Our starting design was a nanobody of 124 residues, set against SdhE, an FAD assembly factor from Pseudomonadota. None of these binders was made or tested; the structures and binding effects are all computed.

The nanobody: EVQLVESGGGVVQPGGSLRLSCAASGFTVNSAFMYWYRQAAGIERELIASILSAGVISYVDSVKGRFTISRDNSENTMYLQMNSLRAEDTGLYYCAAIVIRKLSGRDYSINLYWGQGTLVTVSS

The target: MINHDDHNRMRWASRRGLLELDLFLEDFVANAYPALGDDMKALYKQLMGEADQDLFEWLMGRSQPDESLKPIVEVIRVHKKAQGRL

Computed backbone of the complex, before any changes:
């Protein structure tokens, strides 16, 4: 069952105002986020609290997040790789 | 050990139908992000359909209304029903899966797996 309120809140939180980052996160939050388990959803919410520059650097693979955030960053990156966009 | 084995490819006339199967082992198809891709000769591999762990389905525009992705948890198999086939649908069809496993504490195993492909030829 998809929680529409939670999904809508995360779609809003995922819009960062940086074009490359928004295009990256907008697809993930629309198509993959609802299918995540509760633990991974909690990590995504935590990730959305980080600065845009850090998000961009982690998603591009230029630096590493804290250990606690590595799993959700990796899921986003692997999802992009599966789409042929990395 | 994770494995994905595609089957159901073959030669079919334009307008015909085929049903592709992706038999999974080592994980449960309902707990993974699963995908169908195709690759025509000389072209990069193209994502065509996805079914994610909560049942979220998407298609690229070129196959909408003709292809249907599904899965059967009891057979641990994902399917692609291909109707109204066209010459441009000819290619090697792959399934893929992102498998996410919680290990302990905050540790996860996140891996992308590919099948070896099944050939679909649409020819008159």

Residues are numbered sequentially along each chain, not by an antibody scheme. The nanobody sat across the target's helices. From CDR1 and CDR2, Phe33 and Leu52 met the target around Ala32. CDR3 laid mostly hydrophobic side chains along the target from Pro71 to Ala82, and framework residues touched target Ala82 and Gln83. Each variant was compared with its parent, the best design up to that point.

## Variant 1: Asn30→Ser

We begin in CDR1, where Asn30→Ser replaced a residue with no steady target contact. Predicted binding was essentially unchanged, and the parent stayed. Serine found no lasting partner either.

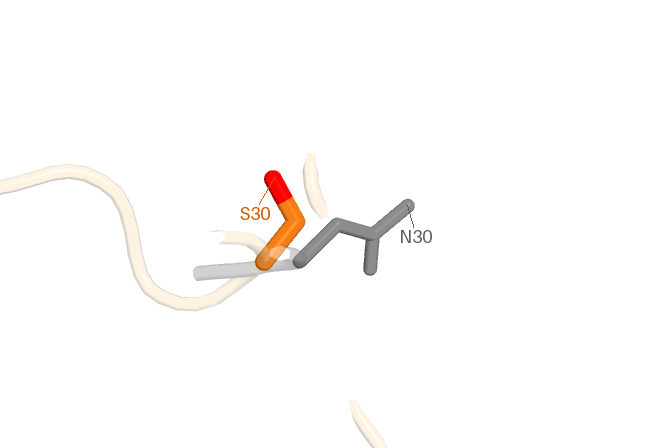
Asn30→Ser, with the old side chain gray and the new one orange; target residues, blue in close-ups, are too distant to be drawn here. Only one of the repeated predictions is pictured each time, with dashes for its possible hydrogen bonds; the discussion ignores those that don't recur across predictions.

## Variant 2: Leu112→Val

Leu112→Val shortened a CDR3 side chain that rested on target Lys81 and Ala82. Predicted affinity fell, and the nanobody could no longer be placed with confidence. Leucine's extra reach probably mattered here.

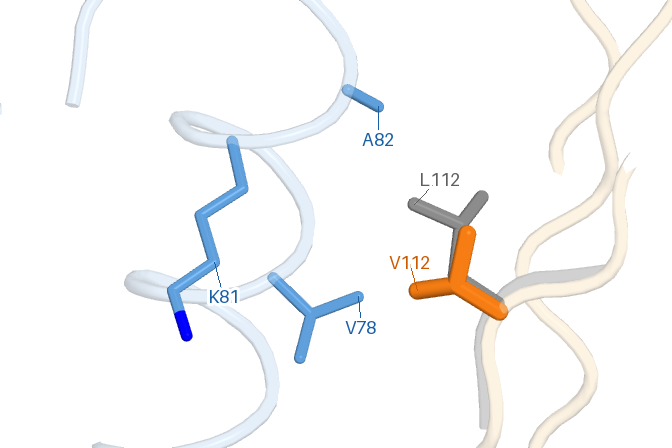
Leu112→Val beside target Val78, Lys81 and Ala82.

## Variant 3: Ile110→Phe

Nearby, Ile110→Phe put a ring where isoleucine had nestled among target Pro71, Glu74, Val75 and Val78. This was a poorer predicted binder, with no reliable pose. A broad, rigid ring may fit badly between those helical turns.

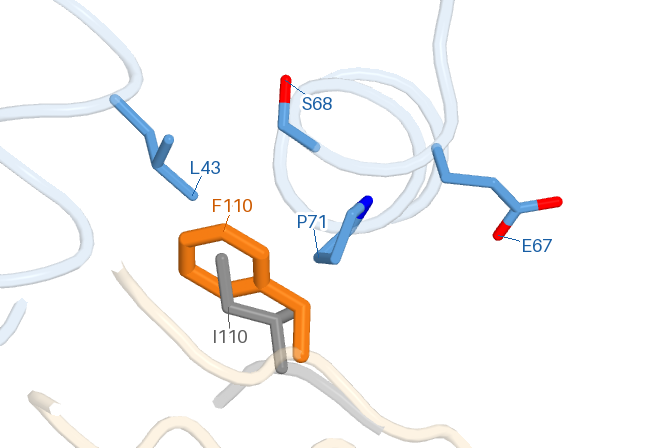
Ile110→Phe, with the old binder laid onto the new pose, near target Leu43, Glu67, Ser68 and Pro71.

## Variant 4: Ala54→Lys

In CDR2, Ala54→Lys exchanged a methyl group touching target Ala35 for a long, positively charged chain. The variant underperformed in silico, and its placement was uncertain. Perhaps so close a contact left little tolerance for bulk or charge.

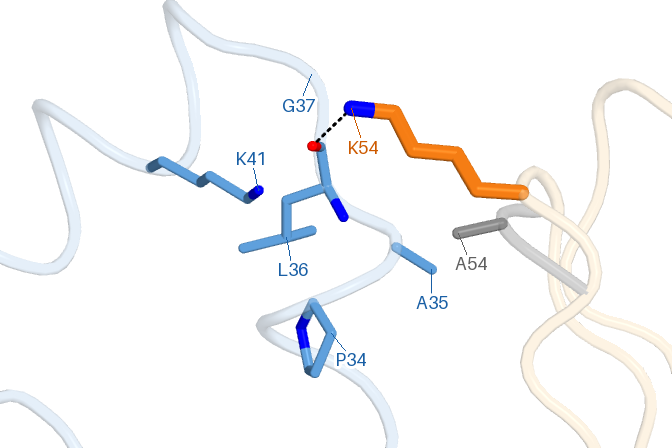
Ala54→Lys with target Pro34, Ala35, Leu36, Gly37 and Lys41.

## Variant 5: Phe33→Trp and Val99→Leu

Here two mutations came together, Phe33→Trp in CDR1 and Val99→Leu in CDR3. Phe33 had touched target Ala32 and Ala35, while Val99 had no steady contact. Predicted binding was stronger, and this became the parent.

Tryptophan kept both alanines and added target Phe28, Leu36 and Val75, bridging two helices. Leu99 still had no stable partner. Elsewhere some contacts lapsed, including the hydrogen bond from binder Tyr35 to target His79. The larger ring offered a plausible explanation, but this variant alone could not separate the mutations.

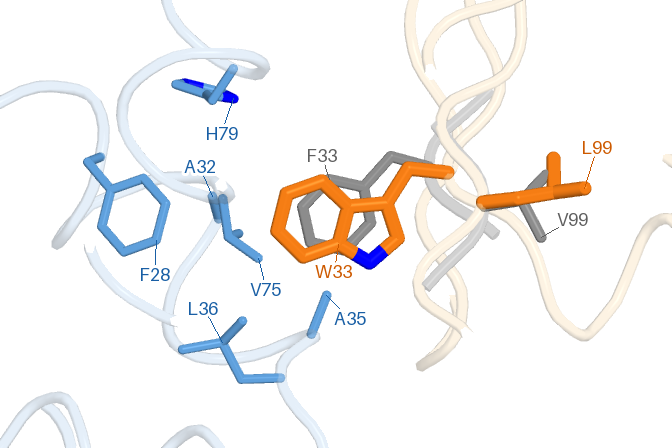
Phe33→Trp and Val99→Leu, with target Phe28, Ala32, Ala35, Leu36, Val75 and His79.

## Variant 6: Val56→Gly and Lys102→Arg

Val56→Gly removed a CDR2 side chain that grazed target Ile2, Asn31 and Pro34, while Lys102→Arg altered CDR3's salt-bridge partner for target Asp39. Predicted affinity fell sharply, and no convincing pose emerged. Glycine may have loosened the loop, or arginine may have offered the same charge in an awkward geometry. We cannot tell which.

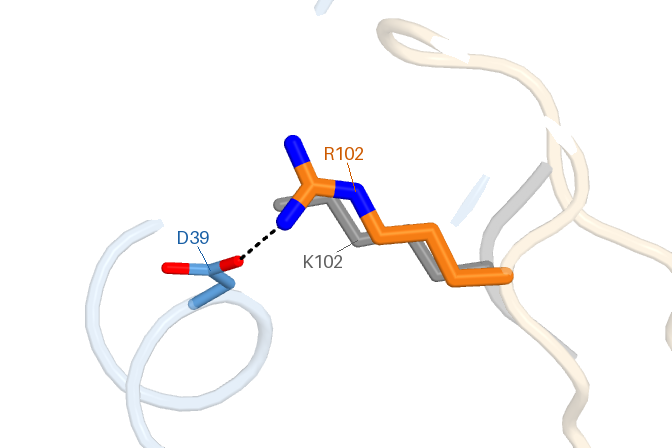
Lys102→Arg beside target Asp39.

## Variant 7: Ile100→Phe and Ile110→Tyr

Ile100→Phe and Ile110→Tyr made two CDR3 residues aromatic. Both isoleucines had leaned on target Val75, and Ile110 also met target Pro71, Glu74 and Val78. The pair was predicted to impair binding severely, leaving the pose unresolved. As with Ile110→Phe, crowding against the helix seemed likely, though neither mutation could be blamed alone.

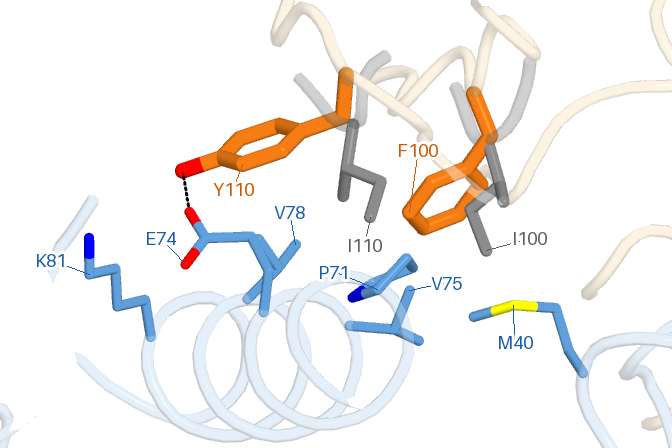
Ile100→Phe and Ile110→Tyr, with target Met40, Pro71, Glu74, Val75, Val78 and Lys81.

## Variant 8: Tyr108→Trp

Still in CDR3, Tyr108→Trp enlarged a ring lying against target Met40 and Pro71. The variant outperformed its parent in silico and replaced it. Tryptophan held both contacts and reached target Asp39 as well. This site already accommodated a ring, and apparently had more surface for a wider one to cover.

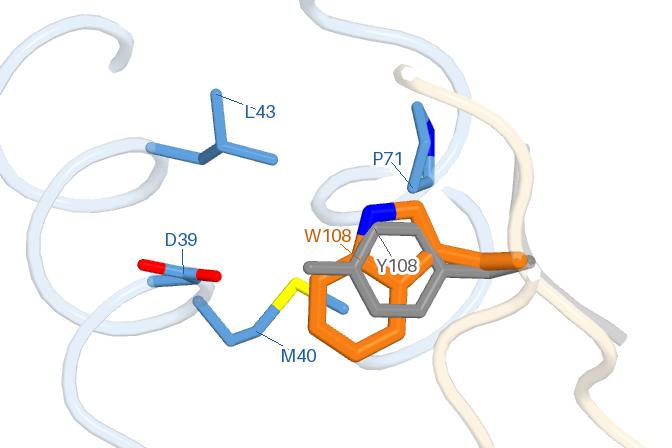
Tyr108→Trp with target Asp39, Met40, Leu43 and Pro71.

## Variant 9: Leu52→Gly

Back in CDR2, Leu52→Gly removed a side chain that now sat on target Ala32 and Ala35. Predicted binding was much weaker, with no dependable placement. Losing hydrophobic contact and freeing the backbone could both have contributed.

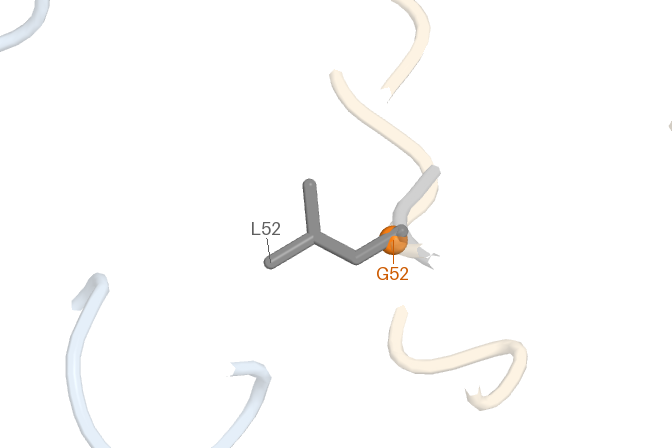
Leu52→Gly, with the old binder laid onto the new pose and no target residue near enough to draw.

## Variant 10: Leu52→Val

Leu52→Val put a shorter hydrophobic group in place of that same leucine, over target Ala32 and Ala35. Predicted affinity fell. Valine held on to target Ala35 but lost Ala32, suggesting that this position needed reach as well as hydrophobicity.

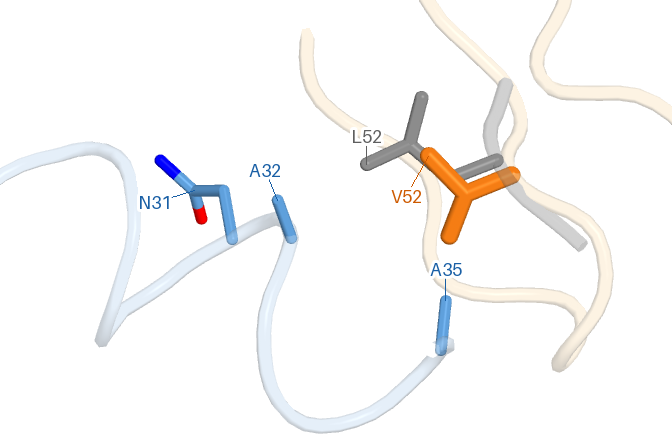
Leu52→Val beside target Asn31, Ala32 and Ala35.

## Variant 11: Arg106→Ser

Arg106→Ser took a positive charge out of CDR3, where arginine had brushed target Ser68 and Pro71. Predicted affinity held about level, so the parent was retained. Serine only skimmed target Pro71, and neither side chain seemed to contribute much.

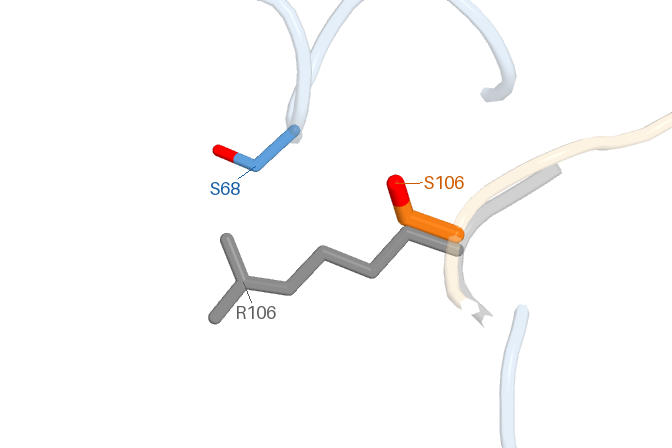
Arg106→Ser near target Ser68.

## Variant 12: Trp33→Phe

Trp33→Phe restored the original CDR1 residue while leaving Leu99 in place. In the parent, tryptophan touched target Ala32, Ala35, Leu36, Val75 and His79. The reversal was predicted to impair binding. Phenylalanine reached only the two alanines. This time position 33 was isolated, so tryptophan earned credit of its own, probably for spanning both helices.

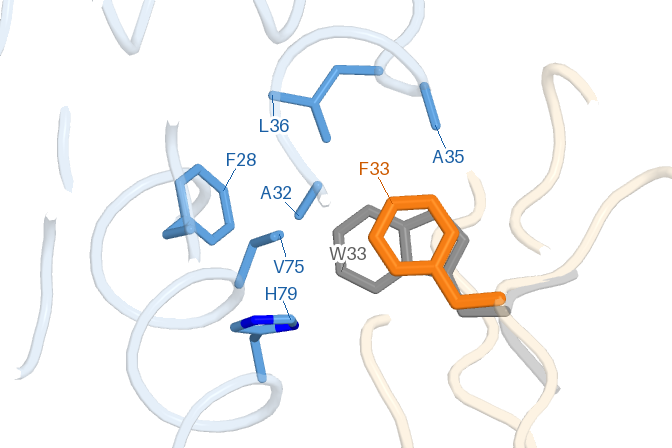
Trp33→Phe with target Phe28, Ala32, Ala35, Leu36, Val75 and His79.

## Variant 13: Trp108→Val

Trp108→Val swapped the CDR3 ring covering target Asp39, Met40 and Pro71 for a small branched group. The result was a far poorer predicted binder, whose pose could not be trusted. With tryptophan ahead of tyrosine and valine well behind, this site appeared to reward a broad aromatic surface.

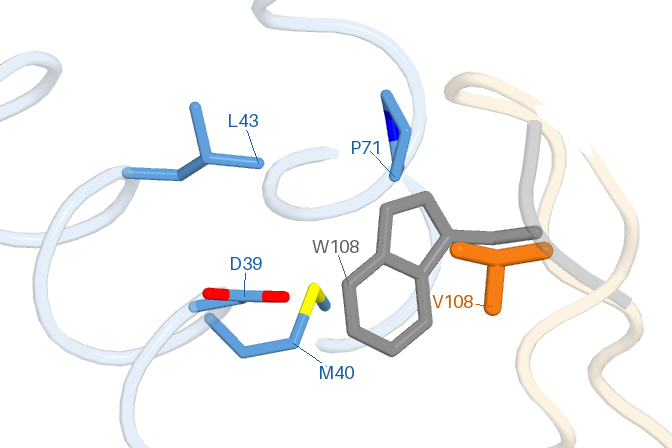
Trp108→Val with target Asp39, Met40, Leu43 and Pro71.

## Variant 14: Gly55→Glu

Gly55→Glu added an acidic side chain at a CDR2 position with no steady target contact. Predicted affinity rose, giving us a new parent.

Glutamate lay against target Met1 and Ile2 and hydrogen-bonded to their backbone. A carboxylate suits the exposed backbone NH groups at a chain's amino terminus, which may explain the gain. Neighboring contacts shifted too: binder Ser53 and Ala54 let go of target Ala35, while binder Val56 traded target Asn31 for Pro34 and Ala35.

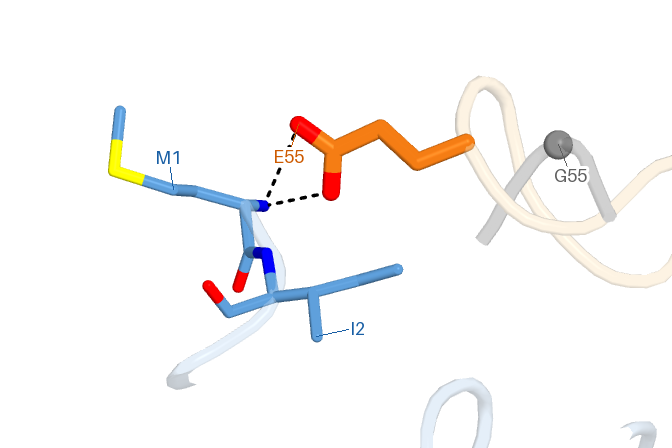
Gly55→Glu beside target Met1 and Ile2.

## Variant 15: Leu52→Tyr

Leu52→Tyr placed a hydroxyl-bearing ring where the CDR2 leucine had touched target Ala32 and Ala35. The mutation was predicted to improve binding and was carried forward.

Tyrosine gave up target Ala35 but contacted Asn31, Ala32 and His79, forming a hydrogen bond to the histidine. That fitted the glycine and valine results: length seemed to matter, and tyrosine could carry a polar tip across to a second helix.

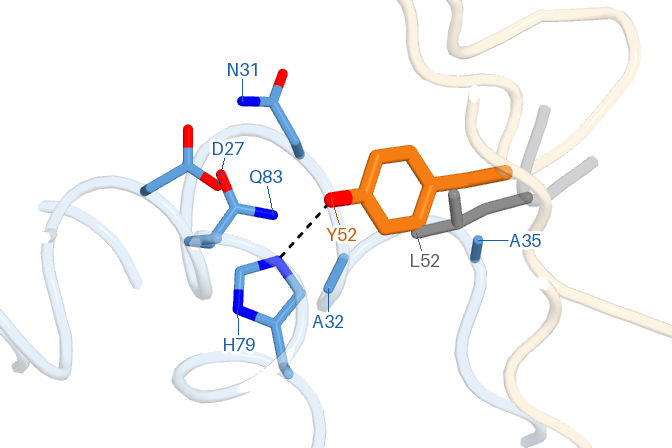
Leu52→Tyr with target Asp27, Asn31, Ala32, Ala35, His79 and Gln83.

## Variant 16: Ser58→His

Ser58→His enlarged a CDR2 residue in glancing contact with target Asn31. The variant performed about like its parent in silico and was not kept. Histidine made the same faint contact, apparently adding nothing useful.

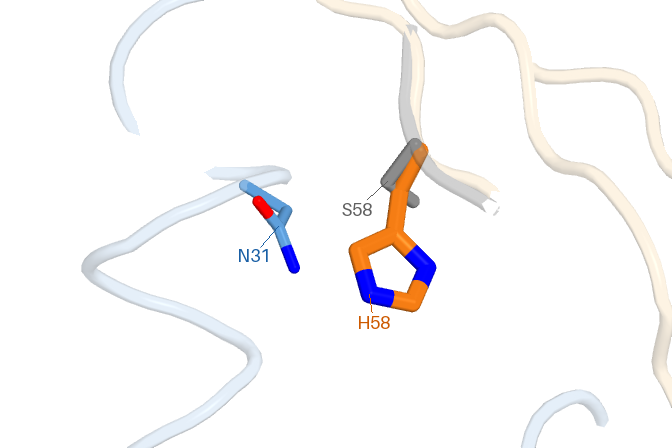
Ser58→His near target Asn31.

## What SdhE asked of a binder

The best design was variant 15, carrying Phe33→Trp, Leu52→Tyr, Gly55→Glu, Val99→Leu and Tyr108→Trp. Its predicted binding was far stronger than the starting design's, and its interface was modelled with confidence.

Its sequence: EVQLVESGGGVVQPGGSLRLSCAASGFTVNSAWMYWYRQAAGIERELIASIYSAEVISYVDSVKGRFTISRDNSENTMYLQMNSLRAEDTGLYYCAAILIRKLSGRDWSINLYWGQGTLVTVSS

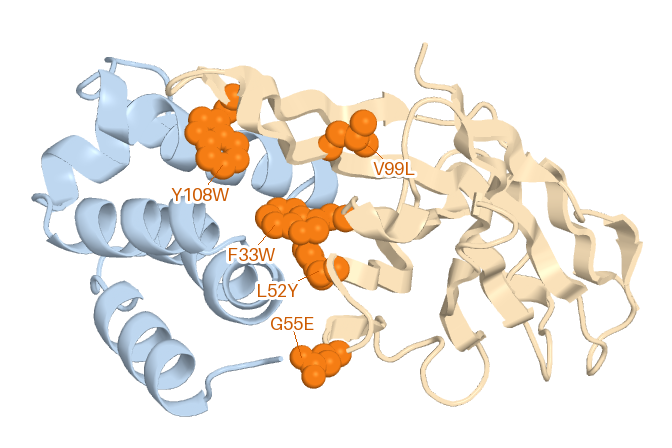
The whole final complex, with the target pale blue, the binder pale orange and side chains that differ from the start as orange spheres.

So what should you take away? The predictions favored large aromatics at three binder positions: Trp33 bridging the helices, Tyr52 hydrogen-bonding to target His79, and Trp108 covering target Asp39, Met40 and Pro71. Along the target helix from Pro71 to Ala82, they favored keeping the binder's aliphatic Ile110 and Leu112, alongside Ile98 and Ile100.

Around that core, they favored binder Glu55 at the target's amino terminus. The final model also had salt bridges from binder Lys102 to target Asp39 and from binder Glu44 to target Arg85, though neither was probed alone. The mutations at binder positions 30, 58 and 106 made little difference, and Leu99 was never shown to help by itself.

As for what to avoid, the predictions argued against shrinking binder positions 33, 52, 108 or 112, putting lysine at 54, or placing a ring at 110. They favored added bulk only where it reached more of the target.